Side chains at the interface of a minibinder and a Zn-ribbon protein

A phenylalanine in a loop near the end of the target chain sits at the center of this site, ringed by binder side chains. The target is a DUF2116 family Zn-ribbon domain-containing protein from Clostridiaceae, and its partner is a 91-residue minibinder. All structures here are computed, so every effect on binding is a prediction rather than a measurement.

Target sequence: MNKIYYCVDCKRIVSNNERCCYCNGNYLKEIVQGSPVNVIGTKQKGKVLKVEEDKVKLIVIDEAKNKLIKEYKIEQLKKSFIEKNTPK

Starting binder: SRLIKREFLKELKDILDDLDNMEESMMREAFEDAVEKYSRKNLHLLREFERILDEIARIARRLSPKYARIVRRIVRELKRMLRKMRRAANN

Here is the predicted structure of the unmutated complex.
């Protein structure tokens, strides 16, 4: 029953639905399975597969177009609307 | 006011520039998030935000014609949301 949310203002991901600890915004939306996300500071994109306590398993596509499962911490991720080069 | 409207318009134009990289459901979500972000903080500007959404539909016809119908539909839905918010705020 682990849920994560994104701040509509800054798109950063947090584990509560009350306040964004990055920009203090209070408008948060739940991230569900299949939601596109980016790995901050990289061009890596993925879709949320599963949320565990403080980690998120993503389905990602590598340079050889293979689907992989990779695990990231919540603070490494940001909500995206871009689905090009993300798993289906 | 003037700065807020300019920022809203710019954010919507940025979404227009990225449409080739989005599926239709994400297009709607991106526009909706932007509208909700600005409208929740600026209830006095809801009519102006509706006019800006109309401008976005016009810009899409000119600069993103393959998405013009989708954008027009999304704009229509979001204007209905803004009109509901305006009616509630006036009561």
């Amino acid at each position: 029953m682990n849920k994560i949310y994104y701040c509509v203002d800054c798109k950063r991901i947090v584990s509560n639905n009350e306040r964004c600890c990055y920009c203090n915004g209070n408008y948060l939306k739940e991230i569900v399975q299949g939601s596109p996300v980016n790995v901050i500071g990289t061009k890596q994109k993925g879709k949320v597969l599963k949320v565990e306590e403080d980690k998120v398993k993503l389905i990602v596509i590598d340079e050889a177009k293979n689907k992989l499962i990779k695990e990231y911490k919540i603070e490494q991720l940001k909500k995206s609307f871009i689905e090009k080069n993300t798993p289906k | 006011s003037r700065l807020i409207k300019r920022e809203f318009l710019k954010e919507l134009k940025d979404i227009l520039d990225d449409l080739d990289n989005m599926e239709e459901s994400m297009m709607r979500e991106a526009f909706e998030d932007a509208v909700e972000k600005y409208s929740r903080k600026n209830l006095h500007l809801l009519r102006e935000f509706e006019r800006i959404l109309d401008e976005i539909a016009r810009i899409a016809r000119r600069l993103s014609p393959k998405y013009a119908r989708i954008v027009r539909r999304i704009v229509r839905e979001l204007k209905r949301m803004l009109r509901k918010m305006r009616r509630a705020a006036n009561n």

That phenylalanine is the target's Phe81. The loop between the binder's first two helices lies along target residues Phe81 to Lys84, while the second helix runs across Phe81 toward the target's Tyr6, Lys29, Tyr27 and Asp9. Each variant makes one replacement in the best design so far.

Would changing glutamate 23 to valine help or hurt the interaction? The prediction is that it hurts badly. The loop glutamate touches the target's Glu83 despite their like charges. Valine removes that repulsion, yet the variant finds no reliable placement, perhaps because a branched, nonpolar side chain suits this polar spot poorly.

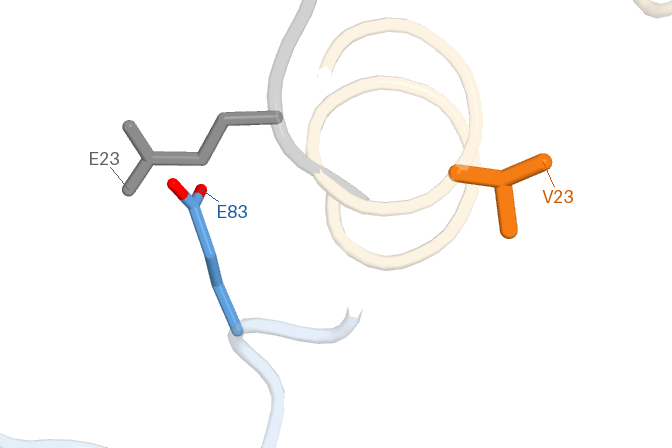
Glutamate 23 (gray) to valine (orange), overlaid on the earlier pose, with target Glu83 in blue. These views use one predicted model apiece and draw its polar contacts as dashes; the text goes by what most predictions agree on, which may be fewer bonds.

Suppose glutamate 29 were changed to aspartate. What would happen to binding? Little change is predicted. The shorter acid, in the second helix, loses a salt bridge to the target's Lys79 but still rests against Phe81, suggesting that the bridge is dispensable. Glutamate stays.

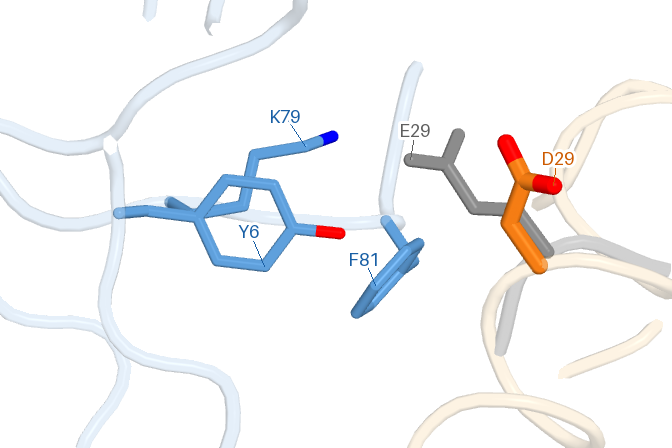
Glutamate 29 to aspartate, with target Tyr6, Lys79 and Phe81.

Would the asparagine 21 to methionine variant bind more weakly or more strongly? More strongly, by prediction, and it becomes the best design so far. This loop residue keeps its contact with the target's Ile82 and its backbone hydrogen bond to Glu83. It trades packing against Lys84 for Thr86 and adds a backbone bond to Lys84, which may align the two loops better.

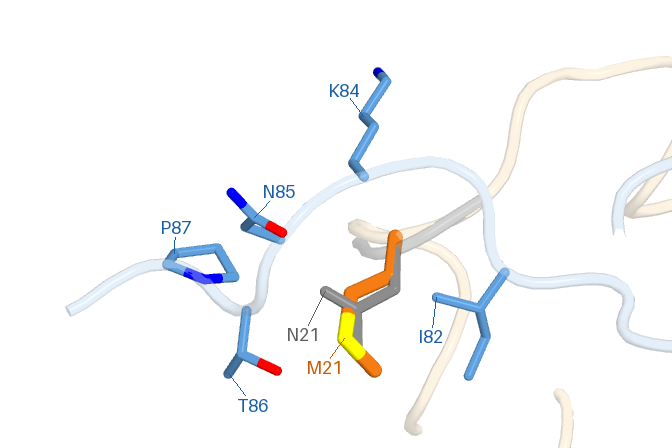
Asparagine 21 to methionine, with target Ile82, Lys84 and Thr86.

Tighter or looser binding after changing methionine 22 to isoleucine? Far looser, as modeled. Methionine reaches from the loop to the target's Phe81, whereas isoleucine yields no convincing complex. Both are hydrophobic, so the difference probably lies in shape: isoleucine is shorter and branches beside the backbone.

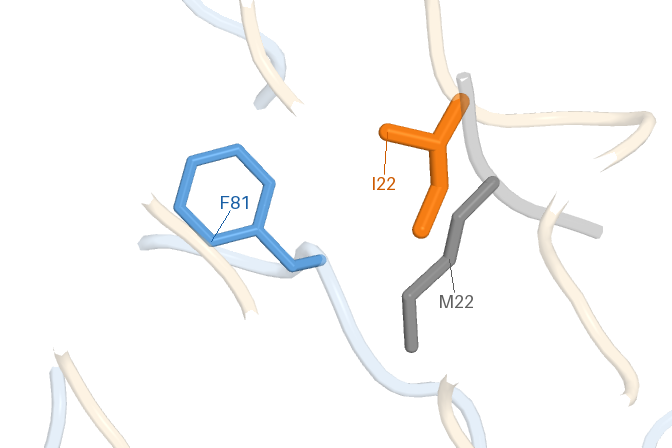
Methionine 22 to isoleucine, with target Phe81.

Would changing aspartate 33 to glycine help or hurt? It is expected to hurt greatly. From the second helix, aspartate hydrogen-bonds to the target's Tyr6, pairs with Lys29 and nestles against Tyr6, Val8 and Phe81. Glycine offers no side chain for any of this and may loosen the helix, and no dependable binding arrangement emerges.

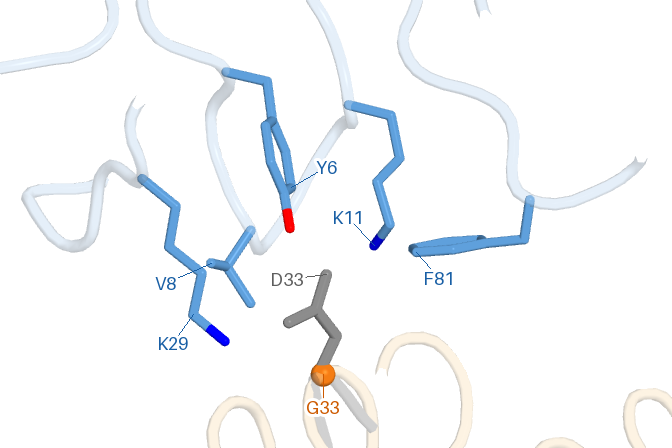
Aspartate 33 to glycine, overlaid on the earlier pose, with target Tyr6, Val8, Lys29 and Phe81.

Suppose aspartate 33 were changed to tyrosine. How would binding respond? Predicted binding weakens sharply, and the binder's position becomes uncertain. Tyrosine cannot replace the salt bridge to the target's Lys29, and its ring is probably too large for the space among Tyr6, Val8 and Phe81.

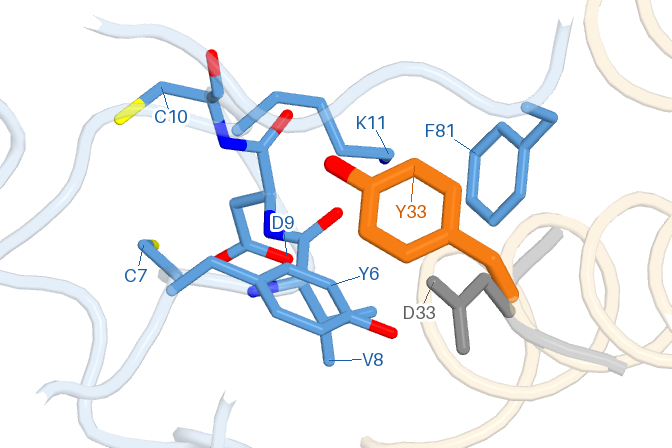
Aspartate 33 to tyrosine, overlaid on the earlier pose, with target Tyr6, Val8, Asp9 and Phe81.

Would the arginine 40 to glutamate variant be a weaker or a stronger binder? Much weaker, in the prediction. Farther along the second helix, arginine lies against the target's Tyr27 and hydrogen-bonds to Asn26. Glutamate shortens the reach and reverses the charge, either of which could explain why no trustworthy complex forms.

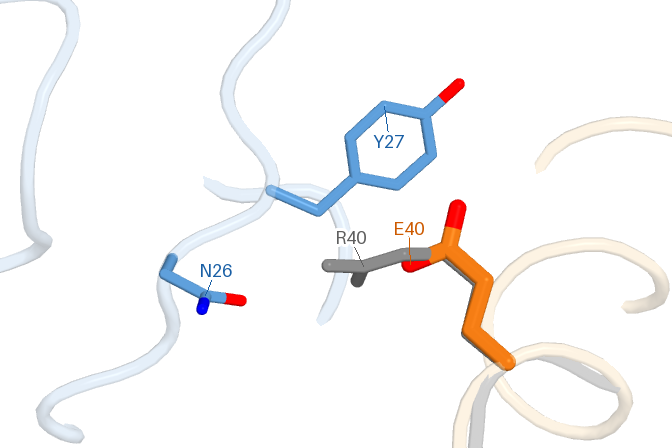
Arginine 40 to glutamate, overlaid on the earlier pose, with target Asn26 and Tyr27.

Tighter or looser after changing methionine 26 to aspartate? Looser, as computed. Early in the second helix, methionine touches the target's Pro36, Phe81 and Glu83. Aspartate gives up that packing and sets a negative charge near Glu83, both plausible costs. Elsewhere, binder Met21 loses its backbone bond to target Lys84, while binder Glu29 gains a hydrogen bond to target Tyr6.

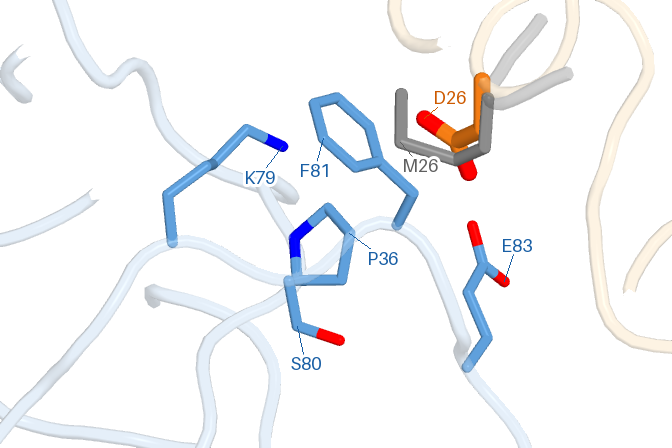
Methionine 26 to aspartate, with target Pro36, Phe81 and Glu83.

Would changing lysine 37 to glutamate help or hurt? It hurts predicted binding severely. This second-helix lysine leans on the target's Asp9. Glutamate would put one acid beside another, a likely reason the variant has no well-defined place on the target.

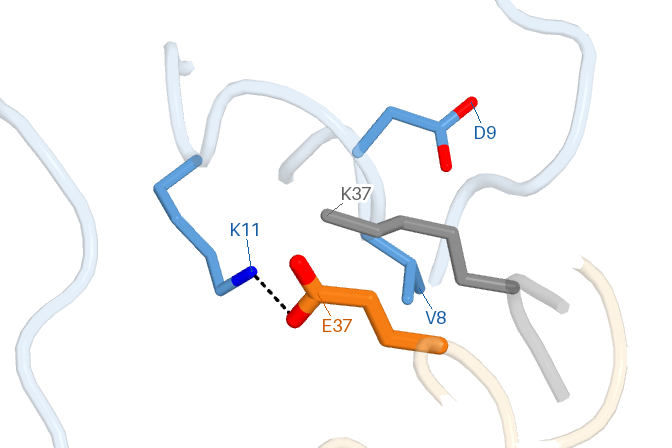
Lysine 37 to glutamate, with target Val8, Asp9 and Lys11.

Suppose glutamate 29 were changed to valine. What would binding do? It is expected to weaken. Valine still touches the target's Phe81 but loses the Lys79 salt bridge. Binder Asp33 also slips off Phe81, although binder Met21 gains contact with target Lys84. Since aspartate loses the same bridge harmlessly, the cost may come from removing the charge altogether or from disturbing Asp33.

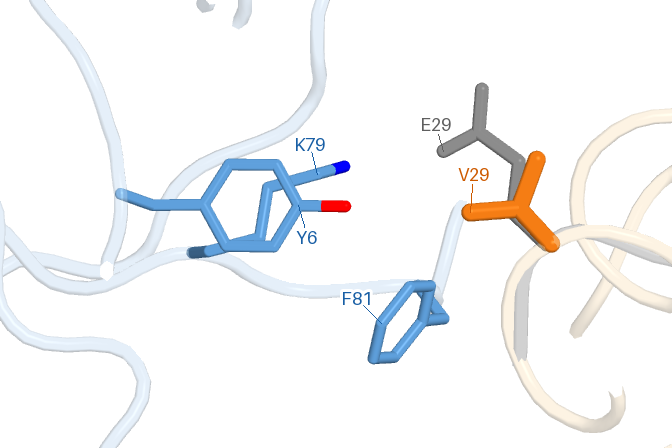
Glutamate 29 to valine, with target Tyr6, Lys79 and Phe81.

Would the arginine 40 to methionine variant bind more weakly or more strongly? More weakly, as modeled. Methionine preserves packing against the target's Tyr27 but drops the hydrogen bond to Asn26, so it seems to do only part of arginine's job. Binder Met21 also loses its backbone bond to target Lys84, and new contacts from binder Asp20 and Glu29 to target Pro87 and Tyr6, respectively, do not compensate.

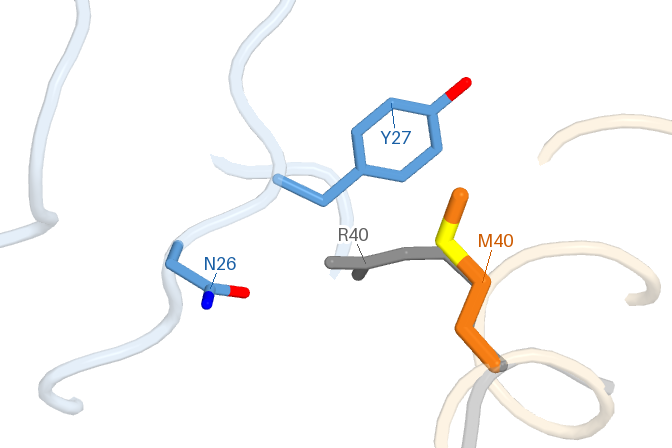
Arginine 40 to methionine, with target Asn26 and Tyr27.

Tighter or looser after changing glutamate 36 to methionine? Tighter, by prediction, and the replacement is carried forward. This second-helix position gives up a hydrogen bond to the target's Tyr27 and a salt bridge to Lys29, but stays against Tyr27. Binder Glu32 takes over the bridge, and binder Glu29 hydrogen-bonds to target Tyr6. A flexible, nonpolar chain may suit the ring of Tyr27 while a neighbor satisfies the charge.

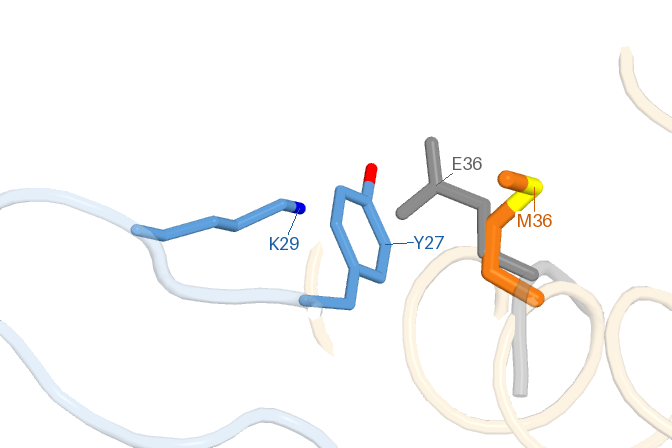
Glutamate 36 to methionine, with target Tyr27 and Lys29.

Would changing methionine 21 to aspartate help or hurt? Neither, really, in the prediction, so methionine stays. Aspartate keeps the contact with the target's Ile82 and the backbone bonds to Glu83 and Lys84, and also rests against Lys84. Such different side chains faring alike suggests that backbone pairing matters more here than hydrophobicity.

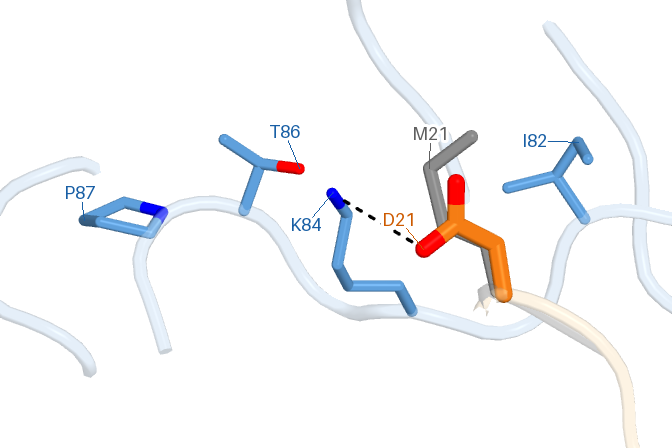
Methionine 21 to aspartate, with target Ile82, Lys84 and Thr86.

Suppose glutamate 23 were changed to serine. What would happen to binding? It is predicted to improve, giving a new best design so far. Serine removes the like charge beside the target's Glu83 and hydrogen-bonds to that residue, including a bond involving the backbone. Binder Glu29 loses its bond to target Tyr6. Valine also removes the charge, so serine's small size and polarity probably make the difference.

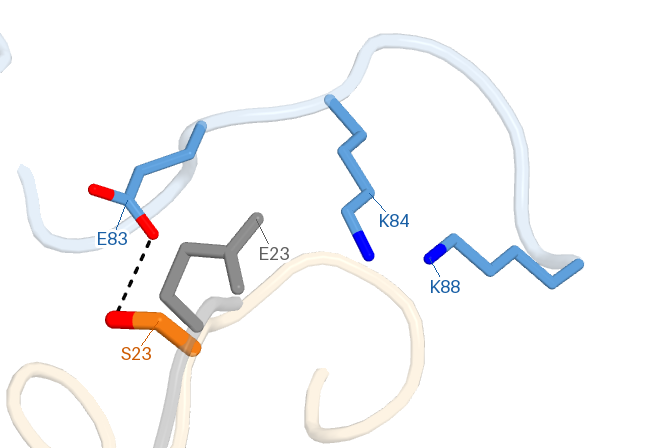
Glutamate 23 to serine, with target Glu83, Lys84 and Lys88.

Would the aspartate 20 to glutamate variant be weaker or stronger? Its computed binding is roughly equal, and aspartate is retained. Either acid in this loop position only grazes the target's Lys84, so extra length apparently has little to act on.

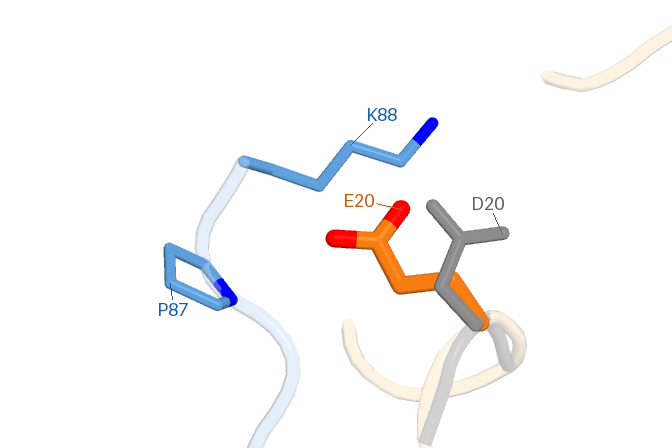
Aspartate 20 to glutamate, with target Pro87 and Lys88.

Tighter or looser after changing arginine 40 to serine? Much looser binding is expected. Arginine's contacts with the target's Asn26 and Tyr27 disappear, and serine finds no lasting partner, presumably because it is too short to span the gap.

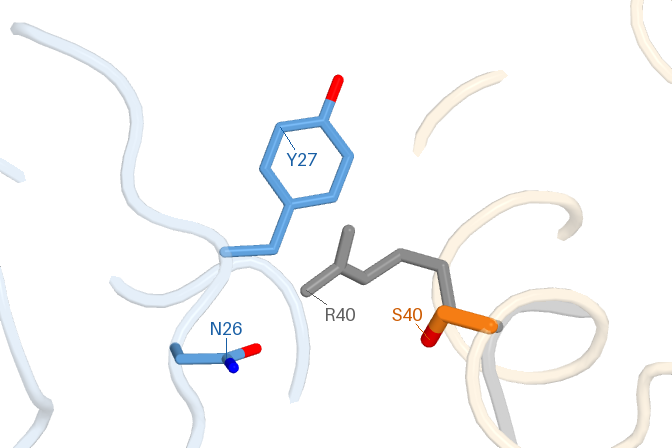
Arginine 40 to serine, with target Asn26 and Tyr27.

Would changing methionine 22 to phenylalanine help or hurt? It hurts a great deal, as modeled. Both side chains touch the target's Phe81 and Ile82, but with the ring in place, binder Asp18 leaves Ile82 and binder Ser23 loses its backbone bond to target Glu83. Binder Glu29 regains its bond to target Tyr6. The rigid bulk may push the loop out of position.

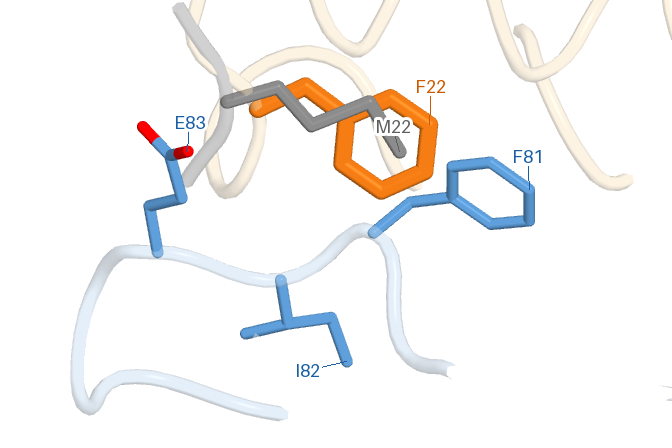
Methionine 22 to phenylalanine, with target Phe81, Ile82 and Glu83.

Suppose methionine 36 were changed to tryptophan. How would binding fare? It is predicted to weaken greatly. Both residues lie against the target's Tyr27, so the contacts do not explain the loss, though the large ring may be hard to accommodate.

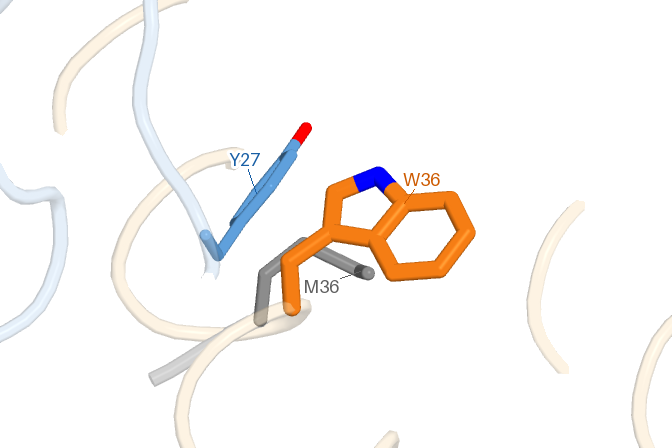
Methionine 36 to tryptophan, with target Tyr27.

The best design overall combines asparagine 21 to methionine, glutamate 23 to serine and glutamate 36 to methionine. It is predicted to bind far better than the start, through a confidently modeled interface.

Final binder: SRLIKREFLKELKDILDDLDMMSESMMREAFEDAVMKYSRKNLHLLREFERILDEIARIARRLSPKYARIVRRIVRELKRMLRKMRRAANN

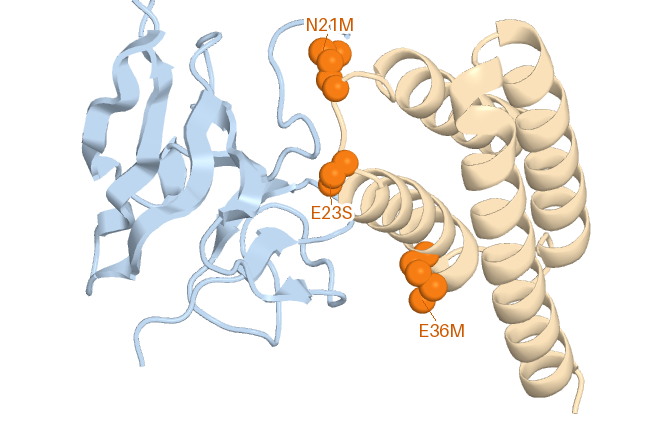
The final complex, with the target pale blue, the binder pale orange and side chains that differ from the start as orange spheres.

The predictions favor a binder that surrounds the target's Phe81 with flexible, nonpolar side chains, namely methionines at 22 and 26. In the binder's loop, they favor a small hydrogen-bonding residue at 23 and backbone pairing at 21, where methionine and aspartate both serve. Along the second helix, they favor either acid at 29, aspartate at 33 for the target's Tyr6 and Lys29, and lysine at 37 beside its Asp9. The target's Tyr27 is best met by methionine at 36 and arginine at 40, which also reaches Asn26.

The predictions argue against acids at binder positions 26, 37 and 40, large rings at 22, 33 and 36, side chains that branch beside the backbone at 22, 23 and 29, and very small residues at 33 and 40.